Interviewer: The target is a DUF7739 domain-containing protein from Streptomyces: MSSWSISHGTSEGGRLHCAYGSTAVLARHLAHVLSAADWRSIKWVFDRPRGAPFAVADTAASRIADVLYRACGHELMPEVWAVMAYDLAVTADRAAGSREPWTWT

The starting minibinder is: DEEEEEENELRFKRFVIRMMKRLLKEARKLKLPEDEVQKLMREMAREIFRRAKGEPPEEQRAIARRAMRRMRRILRRMAERRR

Co-folded model of the target and the binder:
């Protein structure tokens, strides 16, 4: 298994697929552009063991989405990684809006 | 056909992200509150993607450009109220 499949609830439609290596690189860019407080608030998601599924409560997903949106607009965030951060934020935002867990599988 | 559509979608997302960064830079120069501006940018991006869904690339860019012009006006009005 080489990637995360990310969505809300058990929905198969609209799943975002993120290679493990890509999420690791994204995490480094997030750490670089986010304030220390913002990075600390979301770091735990990126620290999860590869291949070990987990779920994030809808309220926490909402807060994570807000942080990711801030990162994707940062002047120093490269466009490729800004798009990935934005796509990830949208999935978390969708989970929050649906009042469903944000799942990484 | 699916590869071309995926490439166009990625290209459009990059375009919107570039626009957001430009607007955020303008807002910082105007010393506007960061959290209010970030919320507006998120709402703008969400609306752009909603309206652009299913549209040809040229119309998608037109939708984004109109939203950018409207947002610039909003940011300028916010700055004027703070003077």
């Amino acid at each position: 298994m080489s990637s995360w499949s990310i969505s809300h609830g058990t929905s198969e439609g609209g799943r975002l697929h993120c290679a493990y290596g890509s999420t690791a690189v994204l995490a480094r860019h997030l750490a670089h552009v986010l304030s220390a407080a913002d990075w600390r608030s979301i770091k735990w998601v990126f620290d999860r063991p590869r291949g070990a599924p987990f779920a994030v409560a809808d309220t926490a997903a909402s807060r994570i989405a807000d942080v990711l949106y801030r990162a994707c607009g940062h002047e120093l965030m490269p466009e490729v990684w800004a798009v990935m951060a934005y796509d990830l934020a949208v999935t978390a935002d969708r989970a929050a809006g649906s009042r469903e867990p944000w799942t990484w599988t | 056909d699916e590869e071309e559509e995926e490439e166009n979608e990625l290209r459009f997302k990059r375009f919107v992200i570039r626009m957001m960064k430009r607007l955020l830079k303008e807002a910082r120069k105007l010393k506007l509150p960061e959290d209010e501006v970030q919320k507006l940018m998120r709402e703008m991006a969400r609306e752009i993607f909603r309206r652009a869904k299913g549209e040809p690339p040229e119309e998608q860019r037109a939708i984004a450009r109109r939203a950018m012009r409207r947002m610039r006006r909003i940011l300028r009005r916010m700055a004027e109220r703070r003077r």

Designer: Every structure and binding outcome here is a prediction, with no experiment behind it.

Interviewer: On binder helix 1, K13 touches target V83 and forms a salt bridge with D87, while K21 touches target G73 and hydrogen-bonds to the M77 backbone. K13R with K21L: good idea or bad?

Designer: Bad idea; predicted binding drops, and no reliable pose emerges. Leucine's side chain cannot make that hydrogen bond, but either substitution could be responsible. The starting design remains the reference.

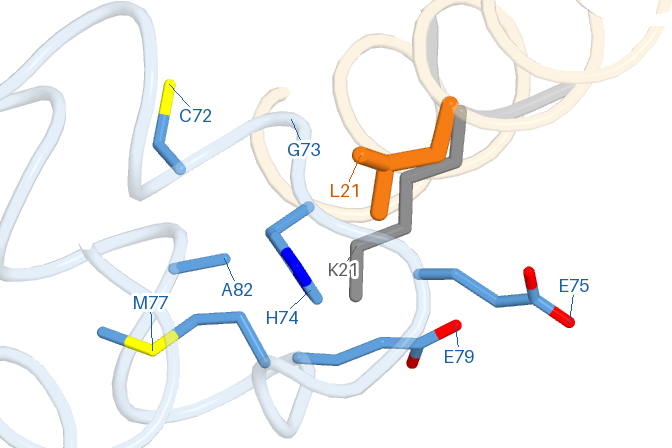
K21L overlaid on the reference pose near target G73 and M77, with the old side chain gray, the new orange and target residues blue. Here and below, any dashes link polar atoms that lie close in one sampled model; the text follows the consensus of the predictions, so the two can differ.

Interviewer: Is K13E alone, at the lysine paired with target D87, an upgrade?

Designer: No, a predicted downgrade. The binder sits differently, and E13 has no lasting target contact. Replacing an attraction to D87 with a like charge probably disfavors the original pose.

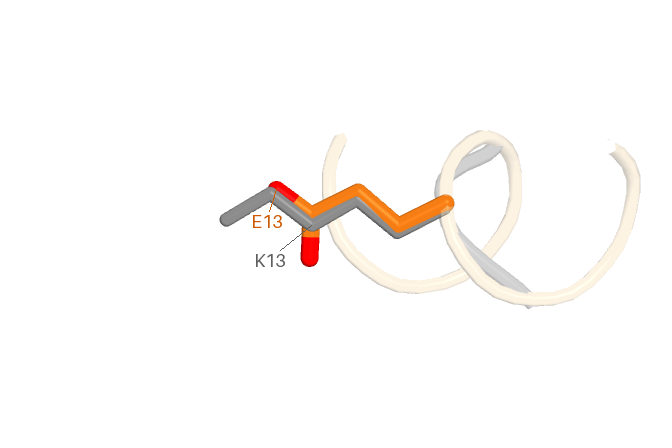
K13E, with the old binder overlaid on the new pose and no target residue close enough to draw.

Interviewer: Binder R18 pairs with target E79, while M20 and R28 graze target C72 and G73, respectively. Say we introduce R18A, M20L and R28K. Gain, loss or no real change?

Designer: A predicted loss. A18 only brushes E79, and L20 and K28 make no consistent contact. The missing salt bridge may contribute, though it isn't tested separately.

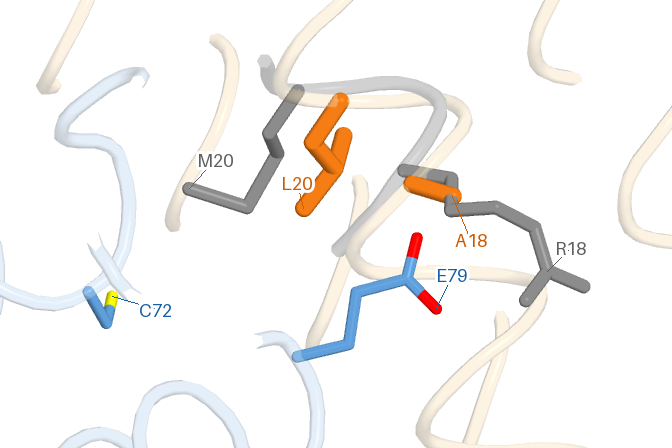
R18A and M20L beside target C72 and E79.

Interviewer: How does K21S compare, at the lysine reaching target G73 and M77?

Designer: It is predicted to bind far more weakly, without a dependable pose. Serine is probably too short to cover G73 or reach the backbone beyond it.

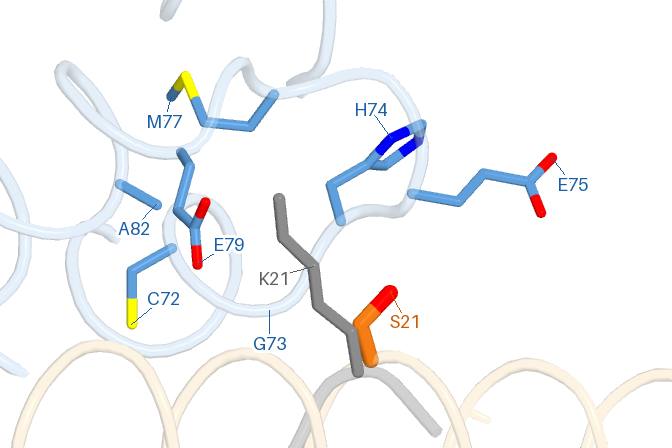
K21S near target G73 and M77.

Interviewer: Binder R18 pairs with target E79, and R46, on helix 2, with target D93. What is the impact of R18E with R46K?

Designer: Predicted binding strength decreases, and the pose is uncertain. E18 might repel E79, or lysine might replace arginine poorly beside D93.

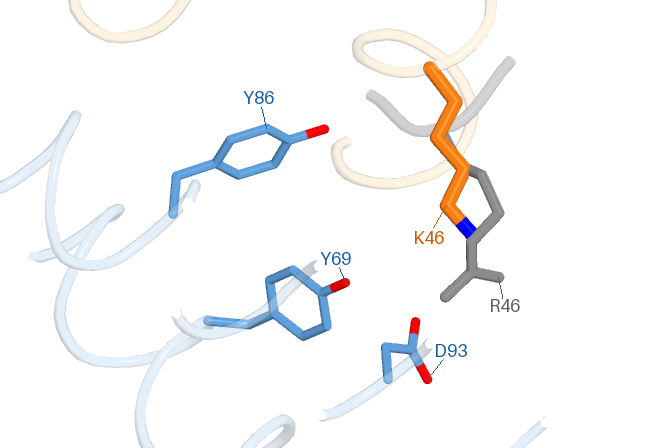
R46K near target Y69, Y86 and D93.

Interviewer: Binder K25 skims target E75, and M41 has no regular target contact. Is K25R with M41L a good idea?

Designer: Yes, predicted affinity rises, and this becomes the reference. R25 lies against E75 and forms a salt bridge, plausibly helped by arginine's reach. L41 still makes no regular contact, though an indirect contribution is possible.

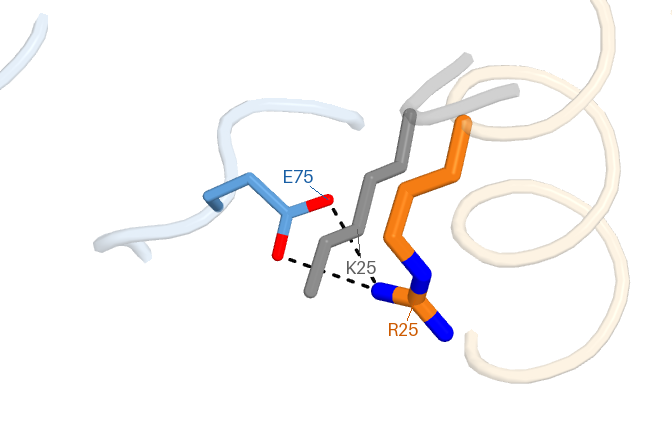
K25R beside target E75.

Interviewer: Binder K21 meets target G73 and M77, while R46 now just brushes target Y86 and D93. Is K21E with R46Q an upgrade?

Designer: No, a steep predicted downgrade, with no trustworthy pose. I suspect K21E, since glutamate cannot donate lysine's hydrogen bond, but R46Q also removes a positive charge facing an acidic target.

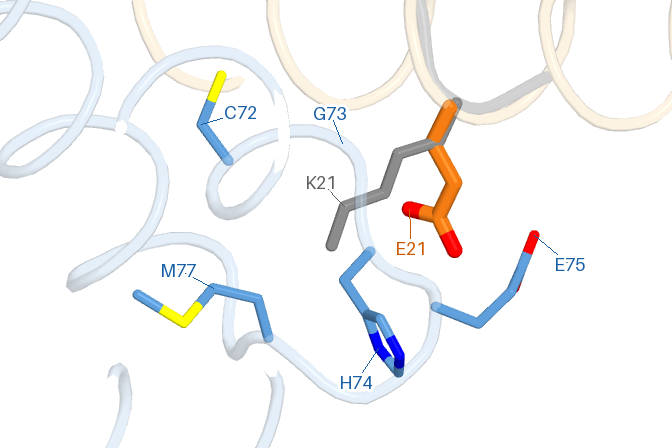
K21E overlaid on the reference pose near target G73, E75 and M77.

Interviewer: Binder K13 contacts target V83 and D87, and R14 lightly touches target E79, V80 and V83. Say we make K13N and R14A. Gain or loss?

Designer: A large predicted loss, leaving the placement unresolved. Both replacements are shorter and neutral, which probably weakens attraction to E79 and D87.

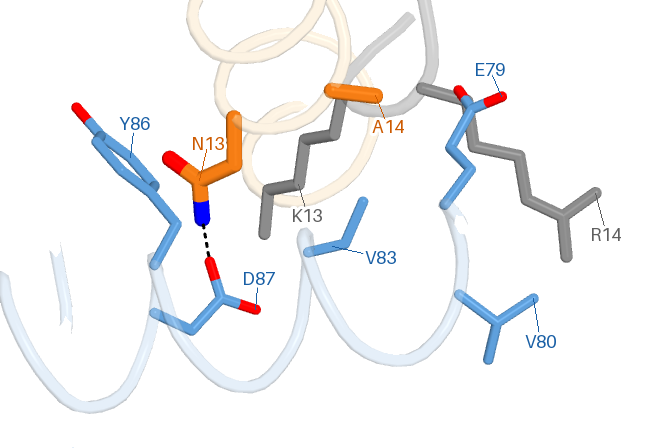
K13N and R14A near target E79, V83 and D87.

Interviewer: Binder R11 has no stable target contact, while A45 and F49 both rest on target Y86. How does the variant with R11L, A45V and F49L bind?

Designer: Much more tightly in the prediction, so it becomes the reference. V45 touches target Y69 as well as Y86, L49 moves to V90, and L11 remains without contact. Binder K13 also shifts from target V83 toward Y86. Adding bulk at 45 while trimming 49 may seat helix 2 better, but the credit belongs to the set.

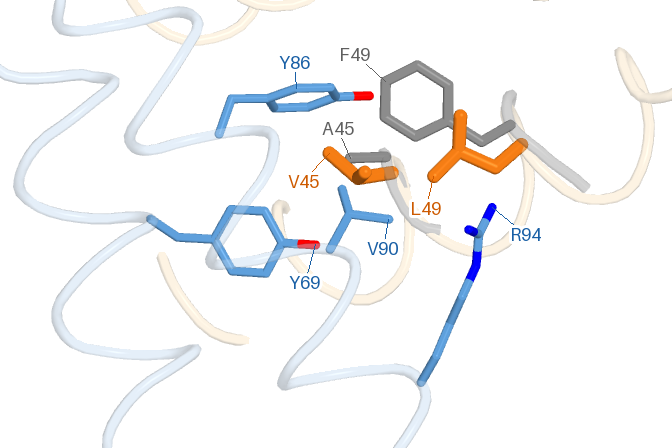
A45V and F49L near target Y69, Y86 and V90, with the old binder overlaid on the new pose.

Interviewer: Binder K13 now contacts target Y86 and D87. R42 hydrogen-bonds to target S62, lies against Y69 and forms salt bridges with D66 and D93. What do K13F and R42S do?

Designer: Predicted binding strength falls sharply, and no convincing pose remains. Neither replacement can form a salt bridge, so both helices probably lose an anchor.

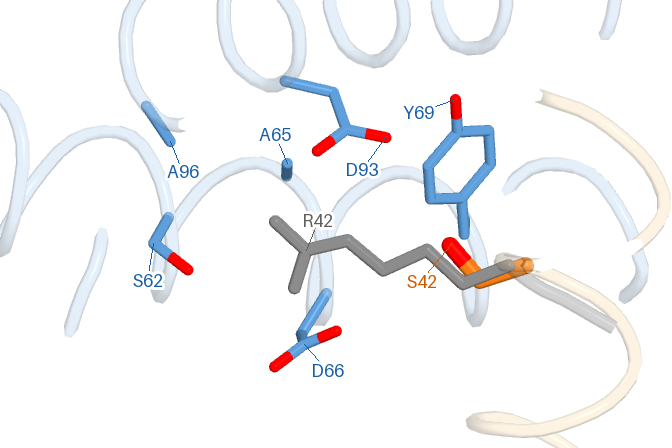
R42S overlaid on the reference pose near target S62, D66, Y69 and D93.

Interviewer: Binder L10 touches target V83, and Q38 touches target R70. L10Y with Q38M: good idea or bad?

Designer: Good idea; modelled affinity rises, and the reference takes both. Y10 keeps the V83 contact, while M38 spans Y69 and R70. Binder E34 and D35 also gain salt bridges to R70. Methionine's flexible, nonpolar chain may suit the tyrosine ring, though its effect isn't isolated.

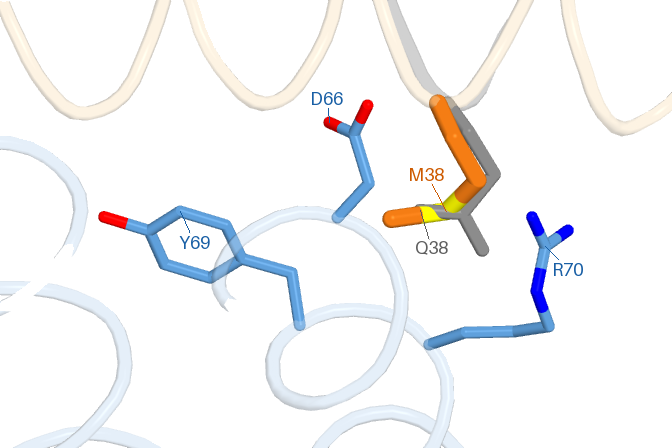
Q38M beside target D66, Y69 and R70.

Interviewer: Binder R42 contacts target S62, D66, Y69 and D93. Is R42E an upgrade?

Designer: No, a large predicted downgrade. E42 still touches D66 and Y69, but puts a negative charge close to D66 and loses arginine's salt bridges. Binder E34 also releases target R70. This acidic patch appears to need a positive partner.

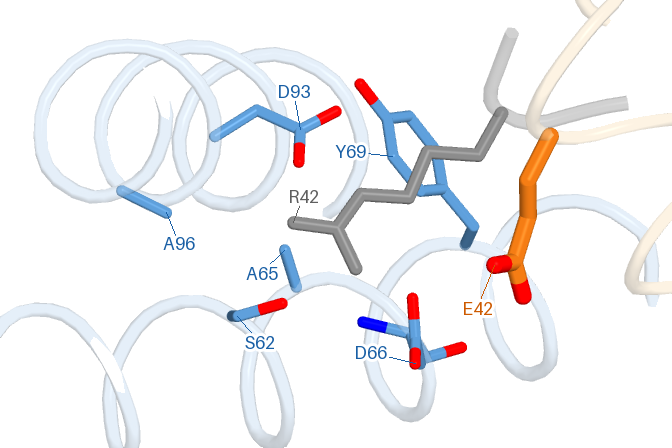
R42E near target D66, Y69 and D93.

Interviewer: Binder R18 pairs with target E79, K21 touches G73, and R42 bridges D66 and D93. Suppose we combine R18K, K21R and R42Y. Gain, loss or neither?

Designer: A heavy predicted loss. K18 keeps the E79 salt bridge, and R21 hydrogen-bonds to the target backbone at C72, H74 and M77. But Y42 retains only Y69, and losing the acidic partners there probably outweighs the additions.

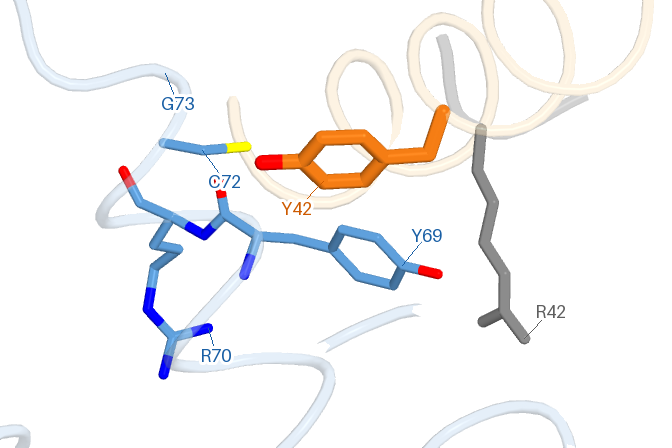
R42Y near target Y69 and R70, with the old binder overlaid on the new pose.

Interviewer: Binder Y10 rests on target V83, and L49 on target V90. How does Y10L with L49I compare?

Designer: It is expected to bind about as well as the reference, which stays. Both contacts survive, suggesting these valines accept different hydrophobic partners. It also hints that Q38M mattered more than L10Y earlier.

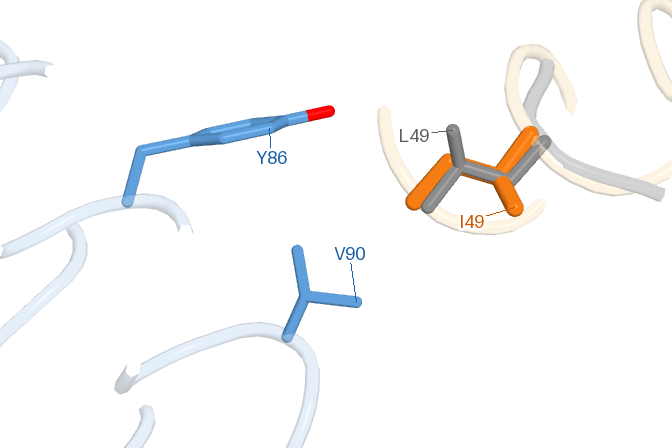
L49I beside target Y86 and V90.

Interviewer: Binder V16 touches target Y86, and I17 sits against A82, V83 and Y86. What is the impact of V16L with I17L?

Designer: Predicted binding strength decreases greatly. L17 adds target C72, but L16 nearly loses Y86. Binder M20 loses C72, and the salt bridges to target R70 disappear. Leucine's different shape may disturb a close fit, even though the chemistry stays hydrophobic.

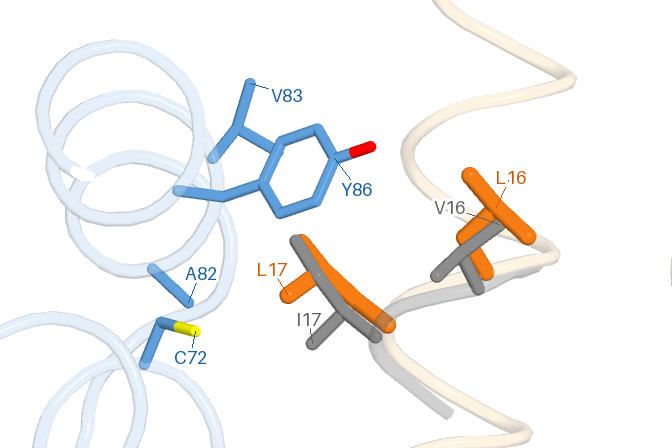
V16L and I17L near target C72, A82, V83 and Y86.

Interviewer: Binder K13 touches target V83 and Y86 and pairs with D87, while R25 pairs with target E75. Are K13L and R25E a good idea?

Designer: No, computed binding drops steeply. L13 keeps V83 and Y86 but loses D87, and E25 no longer holds E75. Hydrophobic contact apparently cannot make up for the lost charge pairs.

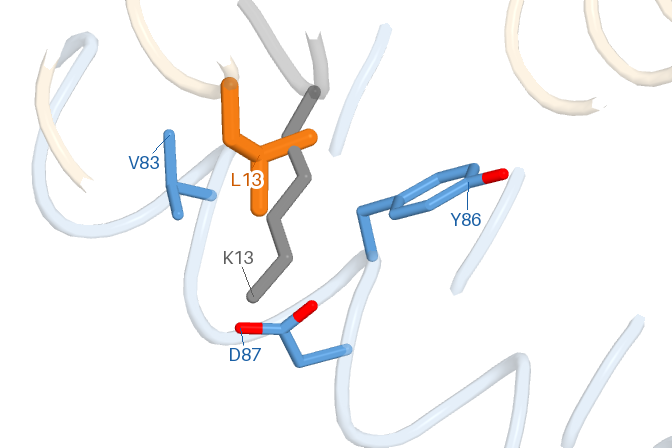
K13L beside target V83, Y86 and D87.

Interviewer: Binder M20 lies against target Y69 and C72. Is M20I an upgrade?

Designer: Yes, a predicted upgrade, and the new reference. I20 keeps those contacts and adds Y86. Binder I17 gains target C72 and Y10 hydrogen-bonds to target E79, although binder R18 and D35 lose their salt bridges. A compact side chain branched near the backbone may let the helix settle better.

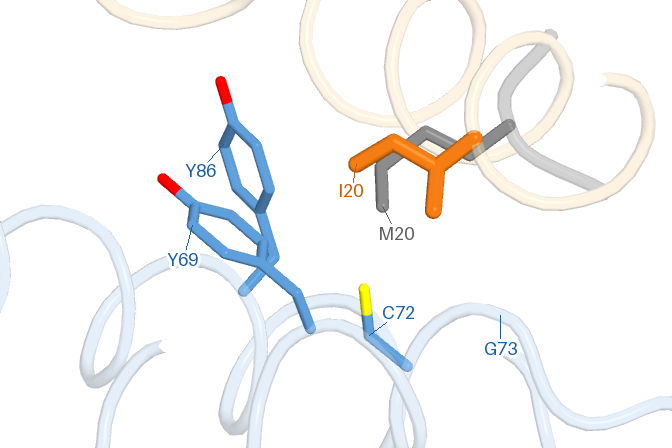
M20I among target Y69, C72, G73 and Y86.

Interviewer: Binder Y10 touches target V83 and hydrogen-bonds to E79, which also pairs with binder R14. Say we make Y10F and R14V. Gain, loss or neither?

Designer: No real predicted change, so the reference stands. F10 keeps V83 and V14 still touches E79. The hydrogen bond and salt bridge both go, suggesting they are dispensable here.

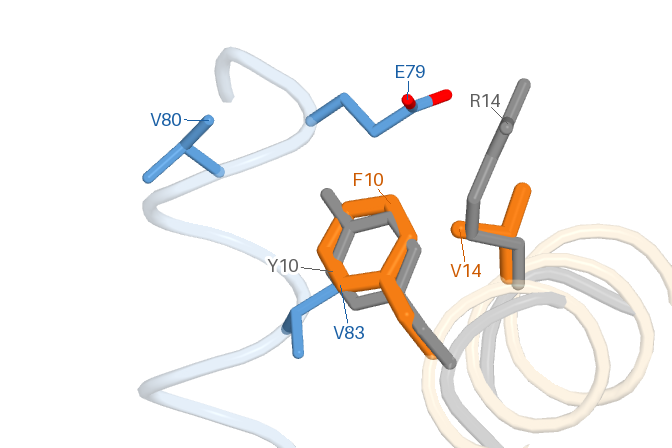
Y10F and R14V beside target E79, V80 and V83.

Interviewer: Binder I20 contacts target Y69, C72 and Y86. How does I20V bind?

Designer: About like the reference, by prediction, so isoleucine stays. V20 only grazes Y69, C72 and G73, so contacts alone don't explain the result. The branching that valine shares with isoleucine may matter more than reach.

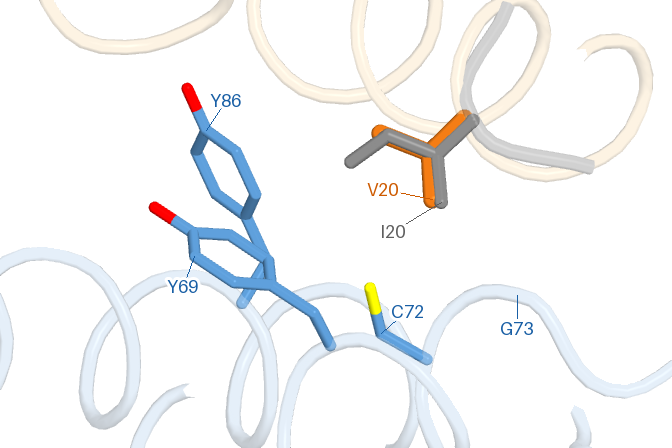
I20V among target Y69, C72, G73 and Y86.

Interviewer: Which design comes out best overall?

Designer: The one carrying L10Y, R11L, M20I, K25R, Q38M, M41L, A45V and F49L. It is predicted to bind far better than the start, with a confidently modelled interface: DEEEEEENEYLFKRFVIRMIKRLLREARKLKLPEDEVMKLLREMVREILRRAKGEPPEEQRAIARRAMRRMRRILRRMAERRR

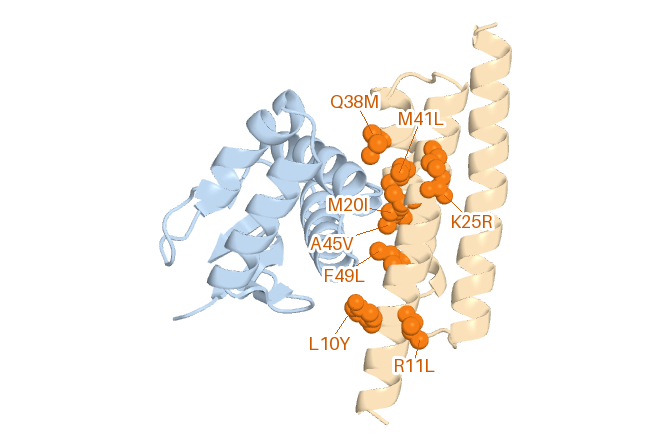
The final complex, with the target pale blue, the binder pale orange and side chains that differ from the start as orange spheres.

Interviewer: What does this target want from a binder?

Designer: The predictions favor a closely fitted hydrophobic center bordered by positive charges. Binder V16, I17 and I20 cover the target surface formed by Y69, C72, A82, V83 and Y86, with valine also accepted at 20. On helix 2, nonpolar L41 and V45 meet target Y69, L49 meets V90, and M38 lies against D66 and R70, beside a salt bridge from binder E34 to R70.

Around that center, they favor binder R42 between target D66 and D93, K13 at D87, and K21 at G73. Every variant replacing any of these fares worse, and each has a single substitution supporting its importance. Binder R25 at target E75 and R46 at D93 also suit the surface, though neither is tested alone.

Binder positions 10, 14 and 49 appear more forgiving of hydrophobic alternatives. Avoid acidic residues facing the target's acids, shortening binder K21, or putting leucine at both 16 and 17.